Editing a minibinder against a cyclophilin-like domain

The target is a cyclophilin-like domain-containing protein from Pseudomonadota.

Target sequence: MQNAYRRTSLLLLLAGLLYLTQSAMAGDNDRGVAQETLMKIEIIVEGETAIATLFDTPTGRDFASLLPLSLTLEDYDVIERISDLPRRLSTAQAPDGMTPEAGDITYYAPWGNLAVFAEGRAYARSLIPLGKVDSGLPVLQRHGPLAVQIRVAN

Starting binder sequence: EETEEERRRREEYRQFLRQRLKGLREKRKELRRRRAAADGSDEEEFDAEEEKIDRKTEQTLKELRRA

Backbone model:
């Protein structure tokens, strides 16, 4: 007649494990999600290639749906390389803005343009992250206009 | 009620918008020179470029009023 006591002890152990896993999940589920990776892309400038990572966000996925693209990146300032896009991108779940850094790939929603940053600059509202250059940033830091092809990386 | 950080971000964004307006004025000046040099050719392309500059100018002014 001691099976009820063992069953009670088992339930307490399972509840304890459940609490431990909840605590571990809460601690471990801290987002390493500074932006989940969607895919790698190539940005090719006259035969030279930069590699970048697109983020798995509504805006990033929408940008990826346009690939491959041929664009002309123009200097808009000493630090931005910009091009119009064929259409506007989703701004769902986008942050209010960002403070860009060198190698940031972004979308400026009011103009509907791609903006790649050669250097950092101060905060801009409605600037939405798309991705970040992983390697080859100097290829994109040249003064424009730059004829580029953007495509999914192999 | 506005924090120091929020005020700084607003001022930074206003400066960003002013720089965009300056760039649009320079692009319009360049467009006028190119149109004059073309001596009446390519008018439809120049009109399309000017429309883009006008839309961006309007949008930037809207953002500046909101900032």
């Amino acid at each position: 007649m001691q099976n009820a006591y063992r069953r009670t002890s088992l339930l307490l152990l399972l509840a304890g494990l459940l609490y431990l896993t909840q605590s571990a999940m809460a601690g471990d589920n801290d987002r390493g999600v500074a932006q989940e990776t969607l895919m790698k892309i190539e940005i090719i400038v006259e035969g030279e290639t930069a590699i970048a990572t697109l983020f798995d966000t509504p805006t990033g996925r929408d940008f990826a749906s346009l690939l491959p693209l041929s664009l002309t990146l123009e200097d808009y300032d000493v630090i931005e390389r910009i091009s119009d896009l064929p259409r506007r991108l989703s701004t769902a779940q986008a942050p209010d803005g960002m403070t860009p850094e060198a190698g940031d790939i972004t979308y400026y929603a009011p103009w509907g343009n791609l903006a790649v940053f050669a250097e950092g600059r101060a905060y801009a509202r409605s600037l939405i992250p798309l991705g970040k250059v992983d390697s080859g940033l100097p290829v994109l830091q040249r003064h424009g206009p730059l004829a580029v092809q953007i495509r999914v990386a192999n | 009620e506005e924090t120091e950080e929020e005020r700084r971000r607003r001022e930074e964004y206003r400066q960003f918008l002013r720089q965009r307006l300056k760039g649009l004025r320079e692009k319009r000046k360049e467009l006028r020179r190119r149109r004059a040099a073309a001596d009446g050719s390519d008018e439809e392309e120049f009109d399309a470029e000017e429309e883009k500059i006008d839309r961006k100018t309007e949008q930037t002014l809207k953002e500046l009023r909101r900032a």

The structures and effects described here are all predictions from a structural model, and none has been verified by measurement.

1. Our model estimates that L24Y with Q59N greatly diminishes binding, so the starting sequence remains the working design. Binder L24, on the first helix, rests against target W111 while its backbone hydrogen-bonds to target Y76. Binder Q59, on the second helix, lies against target P110. The variant cannot be placed reliably, so its contacts are unknown. Tyrosine may be too bulky for the leucine's space, but either edit could be responsible.

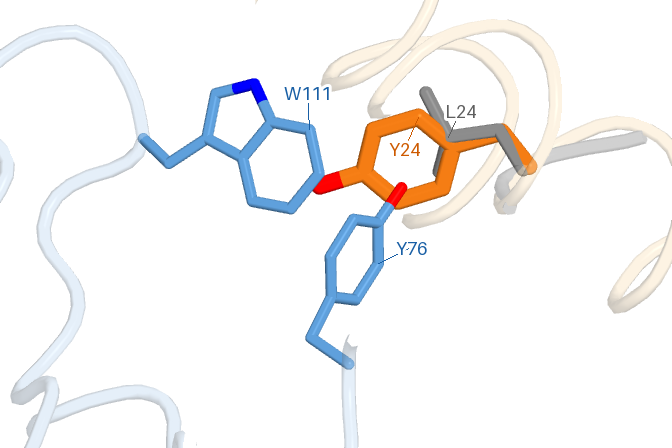
L24Y overlaid on the earlier pose near target Y76 and W111, with the old side chain gray, the new one orange and target residues blue. Each close-up shows one of several predicted models, with close polar atoms joined by dashes; the text follows the consensus of the predictions, so the two can differ.

2. E12Q with L21I may leave the binder about as potent as the working design, by prediction, and neither is kept. Binder Q12 touches target A122 and Y123 but lacks the glutamate's hydrogen bond to the Y123 backbone. Position 21 only grazes target Y76 with either side chain. Meanwhile, binder K27 trades its salt bridge to target E74 for a hydrogen bond to the backbone of target D75, so small gains and losses plausibly cancel.

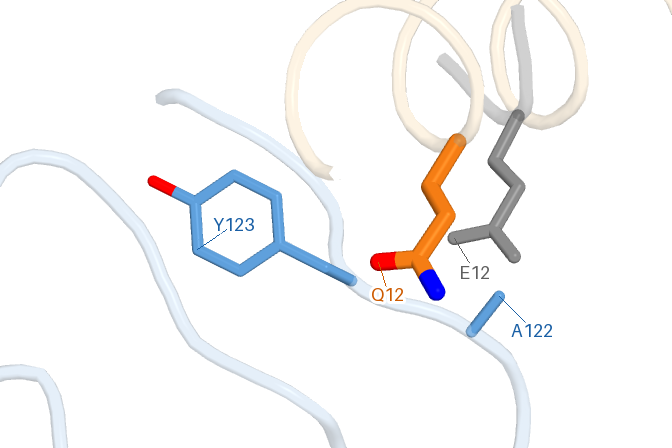
E12Q beside target A122 and Y123.

3. Note on R9K with Q19S: predicted affinity improves, and both edits enter the working design. Binder K9 lies against target Y123 just as the arginine does. The short S19 gives up glutamine's hydrogen bond to target R121 and only brushes that residue and target Y76 and D77. These contacts do not explain the gain.

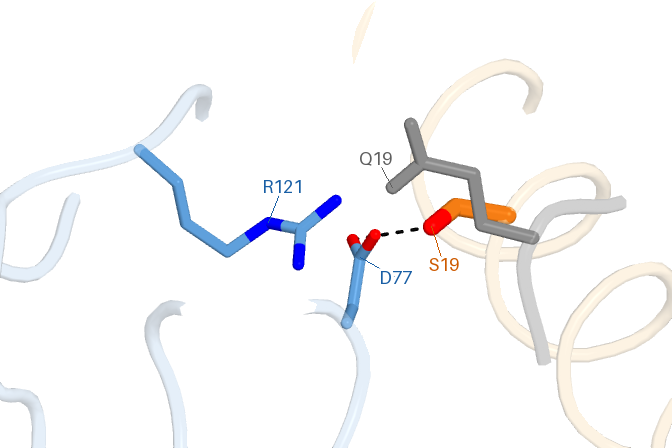
Q19S beside target D77 and R121.

4. The model estimates that Y13E with Q15N diminishes binding, and the pair is dropped. Binder Y13 hydrogen-bonds to target Y108 and lies across target A124 and R125. Glutamate forms a salt bridge with R125 but loses the other partners, and binder E12 and K27 lose contact with target Y123 and Y76, respectively. Binder position 15 hardly participates either way. The likely reading is that a new charge pair cannot replace the tyrosine's reach and broad surface.

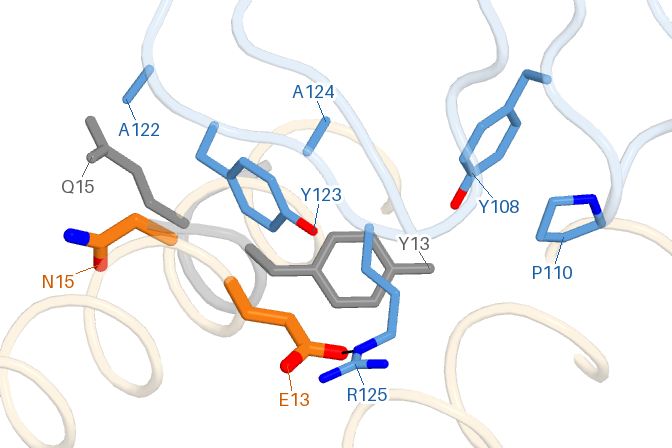
Y13E and Q15N with target Y108, P110 and A122 through R125.

5. S19V with A67G is predicted to render the binder far less potent, so the working design stands. Binder S19 only skims target Y76, D77 and R121, and the terminal A67 scarcely reaches target R125. The variant has no dependable bound structure, and such light contacts do not account for so large a loss. Valine and glycine both favor helices less than alanine does, but any effect on the fold is speculation.

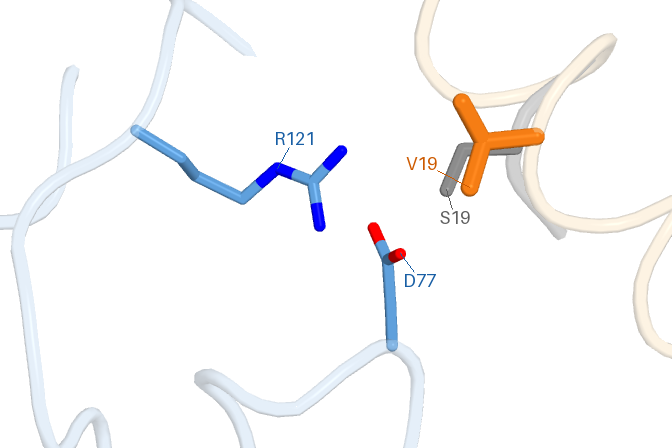
S19V overlaid on the earlier pose near target D77 and R121.

6. Note on K9R with E12Q: computed affinity stays about as it is, and neither edit is adopted. Binder R9 still leans on target Y123, though it comes near the like charge of target R31. This time Q12 preserves all the glutamate's contacts with target A122 and Y123, including the hydrogen bond, so the charge at 12 seems dispensable. Restoring R9 at little cost also hints that Q19S matters more in step 3, although no variant isolates it.

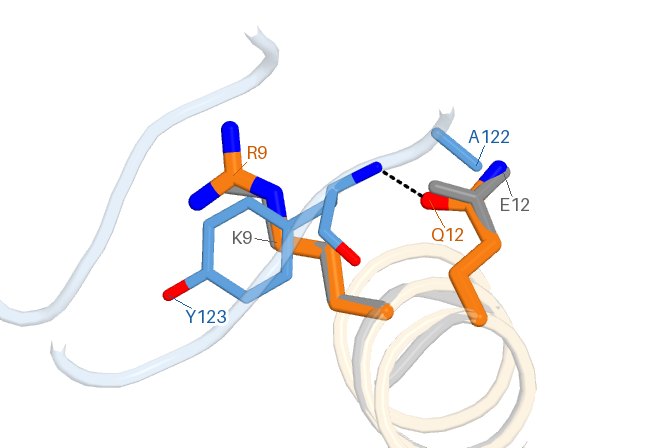
E12Q and K9R beside target A122 and Y123.

7. Our model estimates that F16M with L24H sharply reduces binding, and both are discarded. The ring of binder F16 contacts target Y108, R121 and A124, whereas methionine retains only R121. Binder H24 stays against target W111 and hydrogen-bonds to target Y76. Elsewhere, binder R55 gains a salt bridge to target D84, but binder E12 loses target Y123 and the binder R20 backbone loses its bond to Y76. Lost aromatic packing is a plausible cause, as is a polar group replacing the leucine.

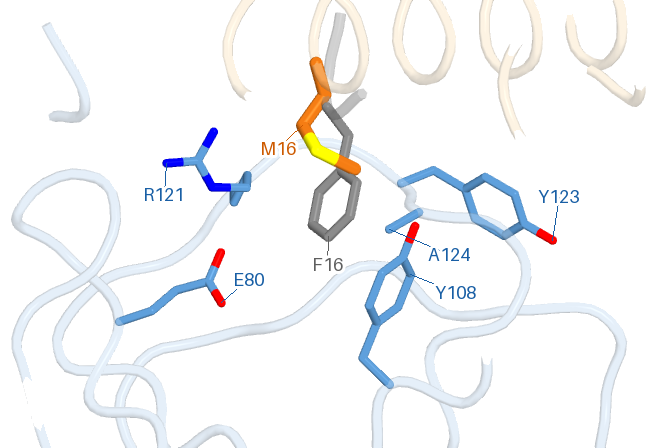
F16M among target E80, Y108, R121, Y123 and A124.

8. S19D with T60L may leave the binder about equally potent, according to the model, so S19 and T60 stay. Binder D19 forms a salt bridge with target R121. L60 exchanges threonine's hydrogen bond to target W111 for nonpolar contact with target Y108 and W111, and binder K56 and Q59 also gain contacts with W111. The extra contacts bring no clear benefit, perhaps because the lost hydrogen bond and the cost of stripping water from the charges offset them.

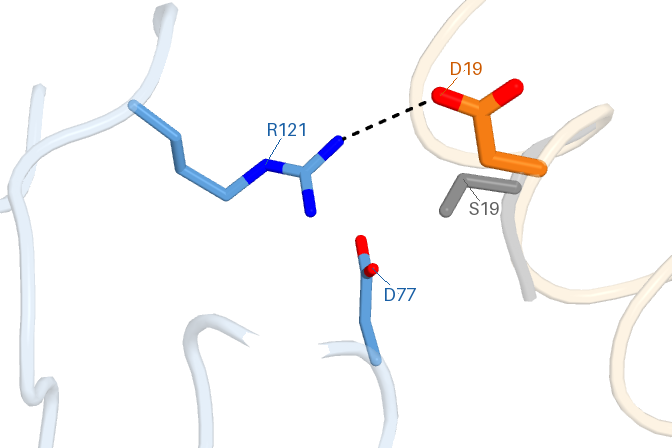
S19D beside target D77 and R121.

9. Note on G23A with K52F: predicted affinity weakens greatly, and the edits are set aside. Binder G23 lightly touches target Y76, and binder K52 pairs with the negative charge of target D84. The model finds no convincing placement for the variant. Phenylalanine cannot make that salt bridge, and even an added methyl at 23 might crowd Y76, but this step cannot separate the two possibilities.

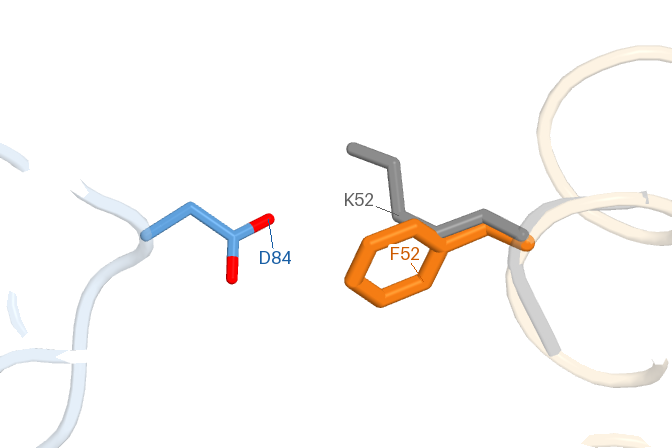
K52F overlaid on the earlier pose near target D84.

10. The model estimates that R20N with E63Y severely diminishes binding, so neither carries forward. Binder R20 runs along target Y76, Y108 and W111 and forms a salt bridge with target E80, while binder E63 rests on target P110. There is no trustworthy pose to inspect afterward. Asparagine is neutral and probably too short to do the arginine's job, though the larger ring at 63 could also hurt.

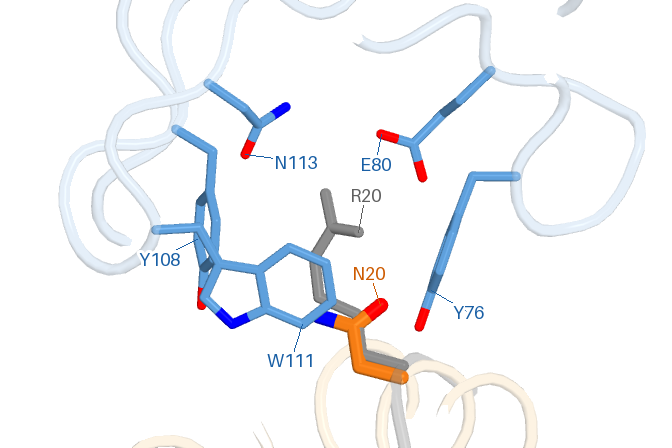
R20N overlaid on the earlier pose among target Y76, E80, Y108, W111 and N113.

11. E63W with A67D is expected to make the binder far less potent, and the working design is unchanged. The original residues sit by target P110 and, marginally, target R125, and how their replacements would sit is unresolved. An aromatic at binder position 63 again accompanies a large loss, which suggests that bulk is unwelcome beside P110. However, aspartate at the binder's C-terminus could also destabilize the end of the preceding helix.

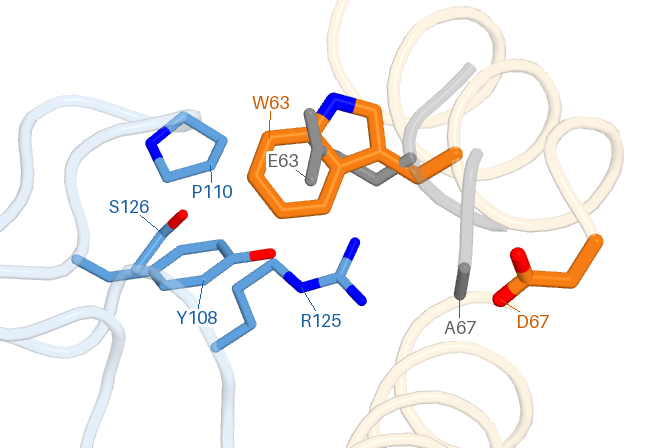
E63W and A67D overlaid on the earlier pose near target Y108, P110, R125 and S126.

12. Note on K9M with R20F: modelled affinity falls steeply, and the pair is rejected. Binder M9 keeps the contact with target Y123. F20 still meets target Y108 and W111, but it loses target Y76 and puts an uncharged ring against target E80 in place of the salt bridge. The contact changes point toward position 20, where hydrophobic packing alone seems insufficient.

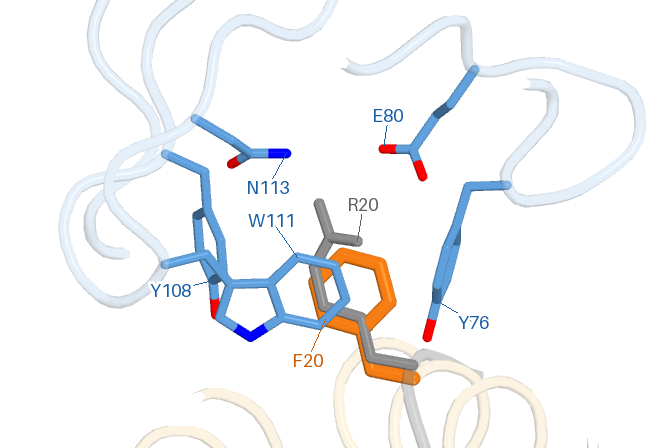
R20F among target Y76, E80, Y108, W111 and N113.

13. Our model estimates that R20E with K56S greatly diminishes binding, and neither is retained. In the working design, binder R20 and K56 pair with target E80 and D84, respectively, and both touch target W111. No reliable complex emerges for the variant. Glutamate would probably repel E80, and serine has neither the length nor the charge to replace the lysine.

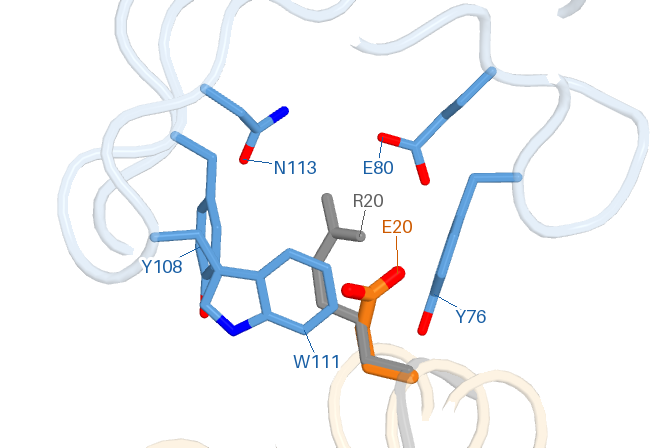
R20E overlaid on the earlier pose among target Y76, E80, Y108, W111 and N113.

14. Y13M with F16I may render the binder far less potent, the model predicts, so both aromatics stay. Together, binder Y13 and F16 cover target Y108, R121, A124 and R125. The new contacts are too uncertain to describe, but methionine lacks the hydroxyl that can bond to Y108, and branched isoleucine is a poor copy of a flat ring. As in steps 4 and 7, this patch appears to prefer aromatic partners.

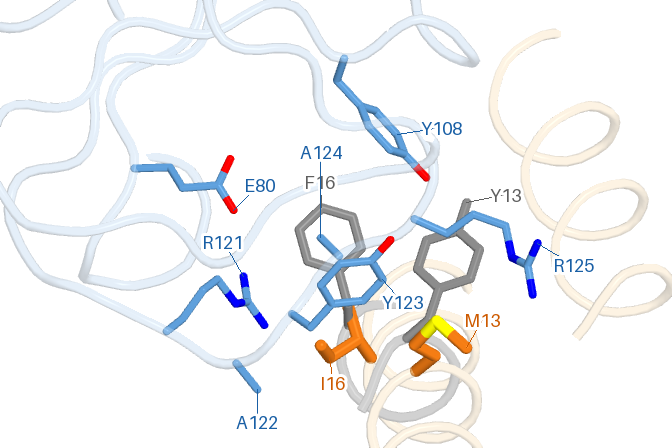
Y13M and F16I with target E80, Y108 and R121 through R125.

15. Note on F16L with K52Y: expected affinity weakens markedly, and the working design holds. The edits remove the binder ring that meets target Y108, R121 and A124, along with a positive charge facing target D84, and the variant finds no well-defined pose. Each position has already figured in a large loss, always alongside another edit, so both are suspects.

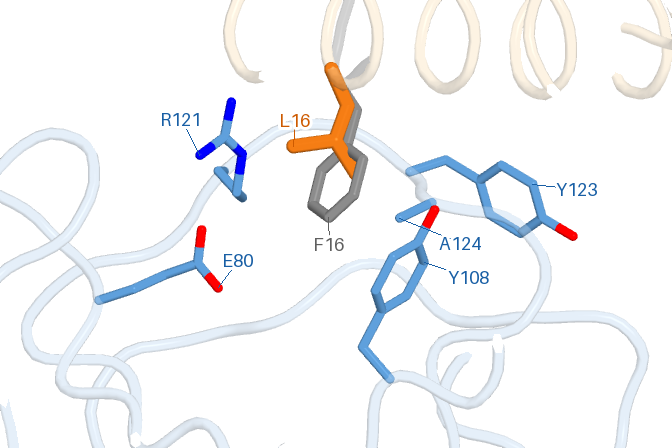
F16L overlaid on the earlier pose among target E80, Y108, R121, Y123 and A124.

16. The model estimates that R20K with K56Y boosts binding, and both join the working design. Binder K20 preserves the salt bridge to target E80 and the contacts with target Y76, Y108 and W111, consistent with a need for a long, positive side chain. Y56 replaces a salt bridge to target D84 with a hydrogen bond and remains against W111. Binder K27 gains a bond to the target D75 backbone, while binder Q59 loses one to the target P110 backbone. A ring may complement W111 better than lysine does, but the credit belongs to the pair.

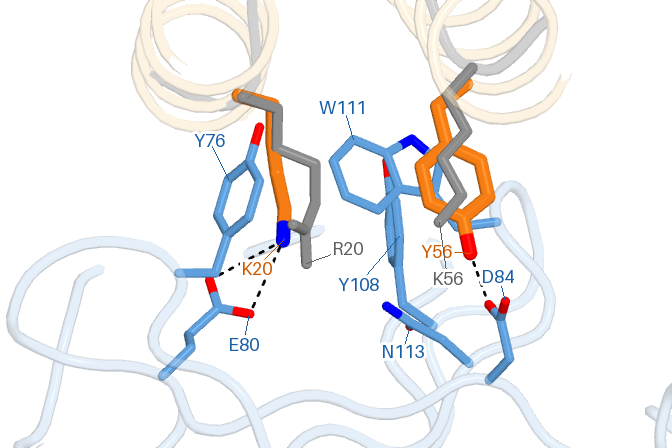
R20K and K56Y with target Y76, E80, D84, Y108, W111 and N113.

17. E12L with K27Y is predicted to make the binder less potent than the new working design, and is not kept. Binder L12 still touches target A122 and Y123 but cannot hydrogen-bond through its side chain. Y27 stays on target Y76 while losing the salt bridge to target E74 and the bond to target D75. Binder R55 takes over target D84 from binder K52, binder Y56 reaches Y76, and binder K20 approaches the like charge of target R121. The lost polar contacts probably outweigh the added packing.

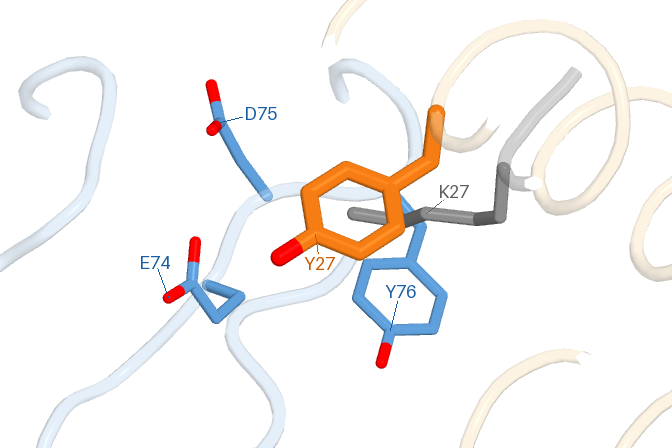
K27Y beside target E74, D75 and Y76.

18. Note on K27R with Q59A: predicted affinity improves, and both edits are carried forward. Binder R27 keeps the salt bridge to target E74, the bond to the target D75 backbone and the contact with target Y76. A59 still rests on target P110. Since the partners are unchanged, the contacts do not explain the gain. Arginine's broader hydrogen-bonding group or alanine's preference for helices might contribute.

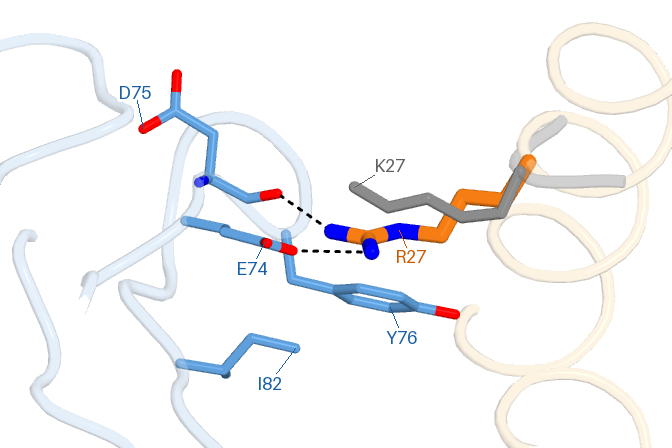
K27R with target E74, D75, Y76 and I82.

The best design overall comes from step 18. It carries R9K, Q19S, R20K, K27R, K56Y and Q59A, and is predicted to bind far better than the start.

Final binder sequence: EETEEERRKREEYRQFLRSKLKGLRERRKELRRRRAAADGSDEEEFDAEEEKIDRYTEATLKELRRA

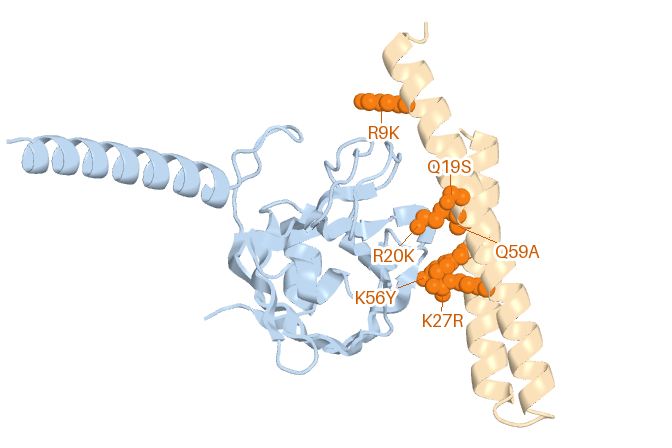
The final complex, with the target pale blue, the binder pale orange and side chains that differ from the start as orange spheres.

Against this target, the predictions favor a binder that covers the aromatic residues while pairing with the neighboring acids. On the binder's first helix, that means Y13 and F16 against target Y108 and the loop from R121 to R125, and leucine at 24 against target W111. It also means long, positive side chains at 20 and 27, which lie along target Y76 and reach target E80 and E74. On the second helix, the favored arrangement has K52 facing target D84, Y56 touching both D84 and W111, and a small residue such as alanine at 59 beside target P110.

The model allows more freedom elsewhere on the binder: lysine or arginine at 9, glutamate or glutamine at 12, serine or aspartate at 19, and threonine or leucine at 60. It disfavors designs that remove the rings at 13 or 16, remove the positive charge at 20, 27 or 52, or put rings at 24 or 63. Valine at 19 and alanine at 23 also deserve caution. Because every step changes two residues, each of these single-position preferences remains an inference.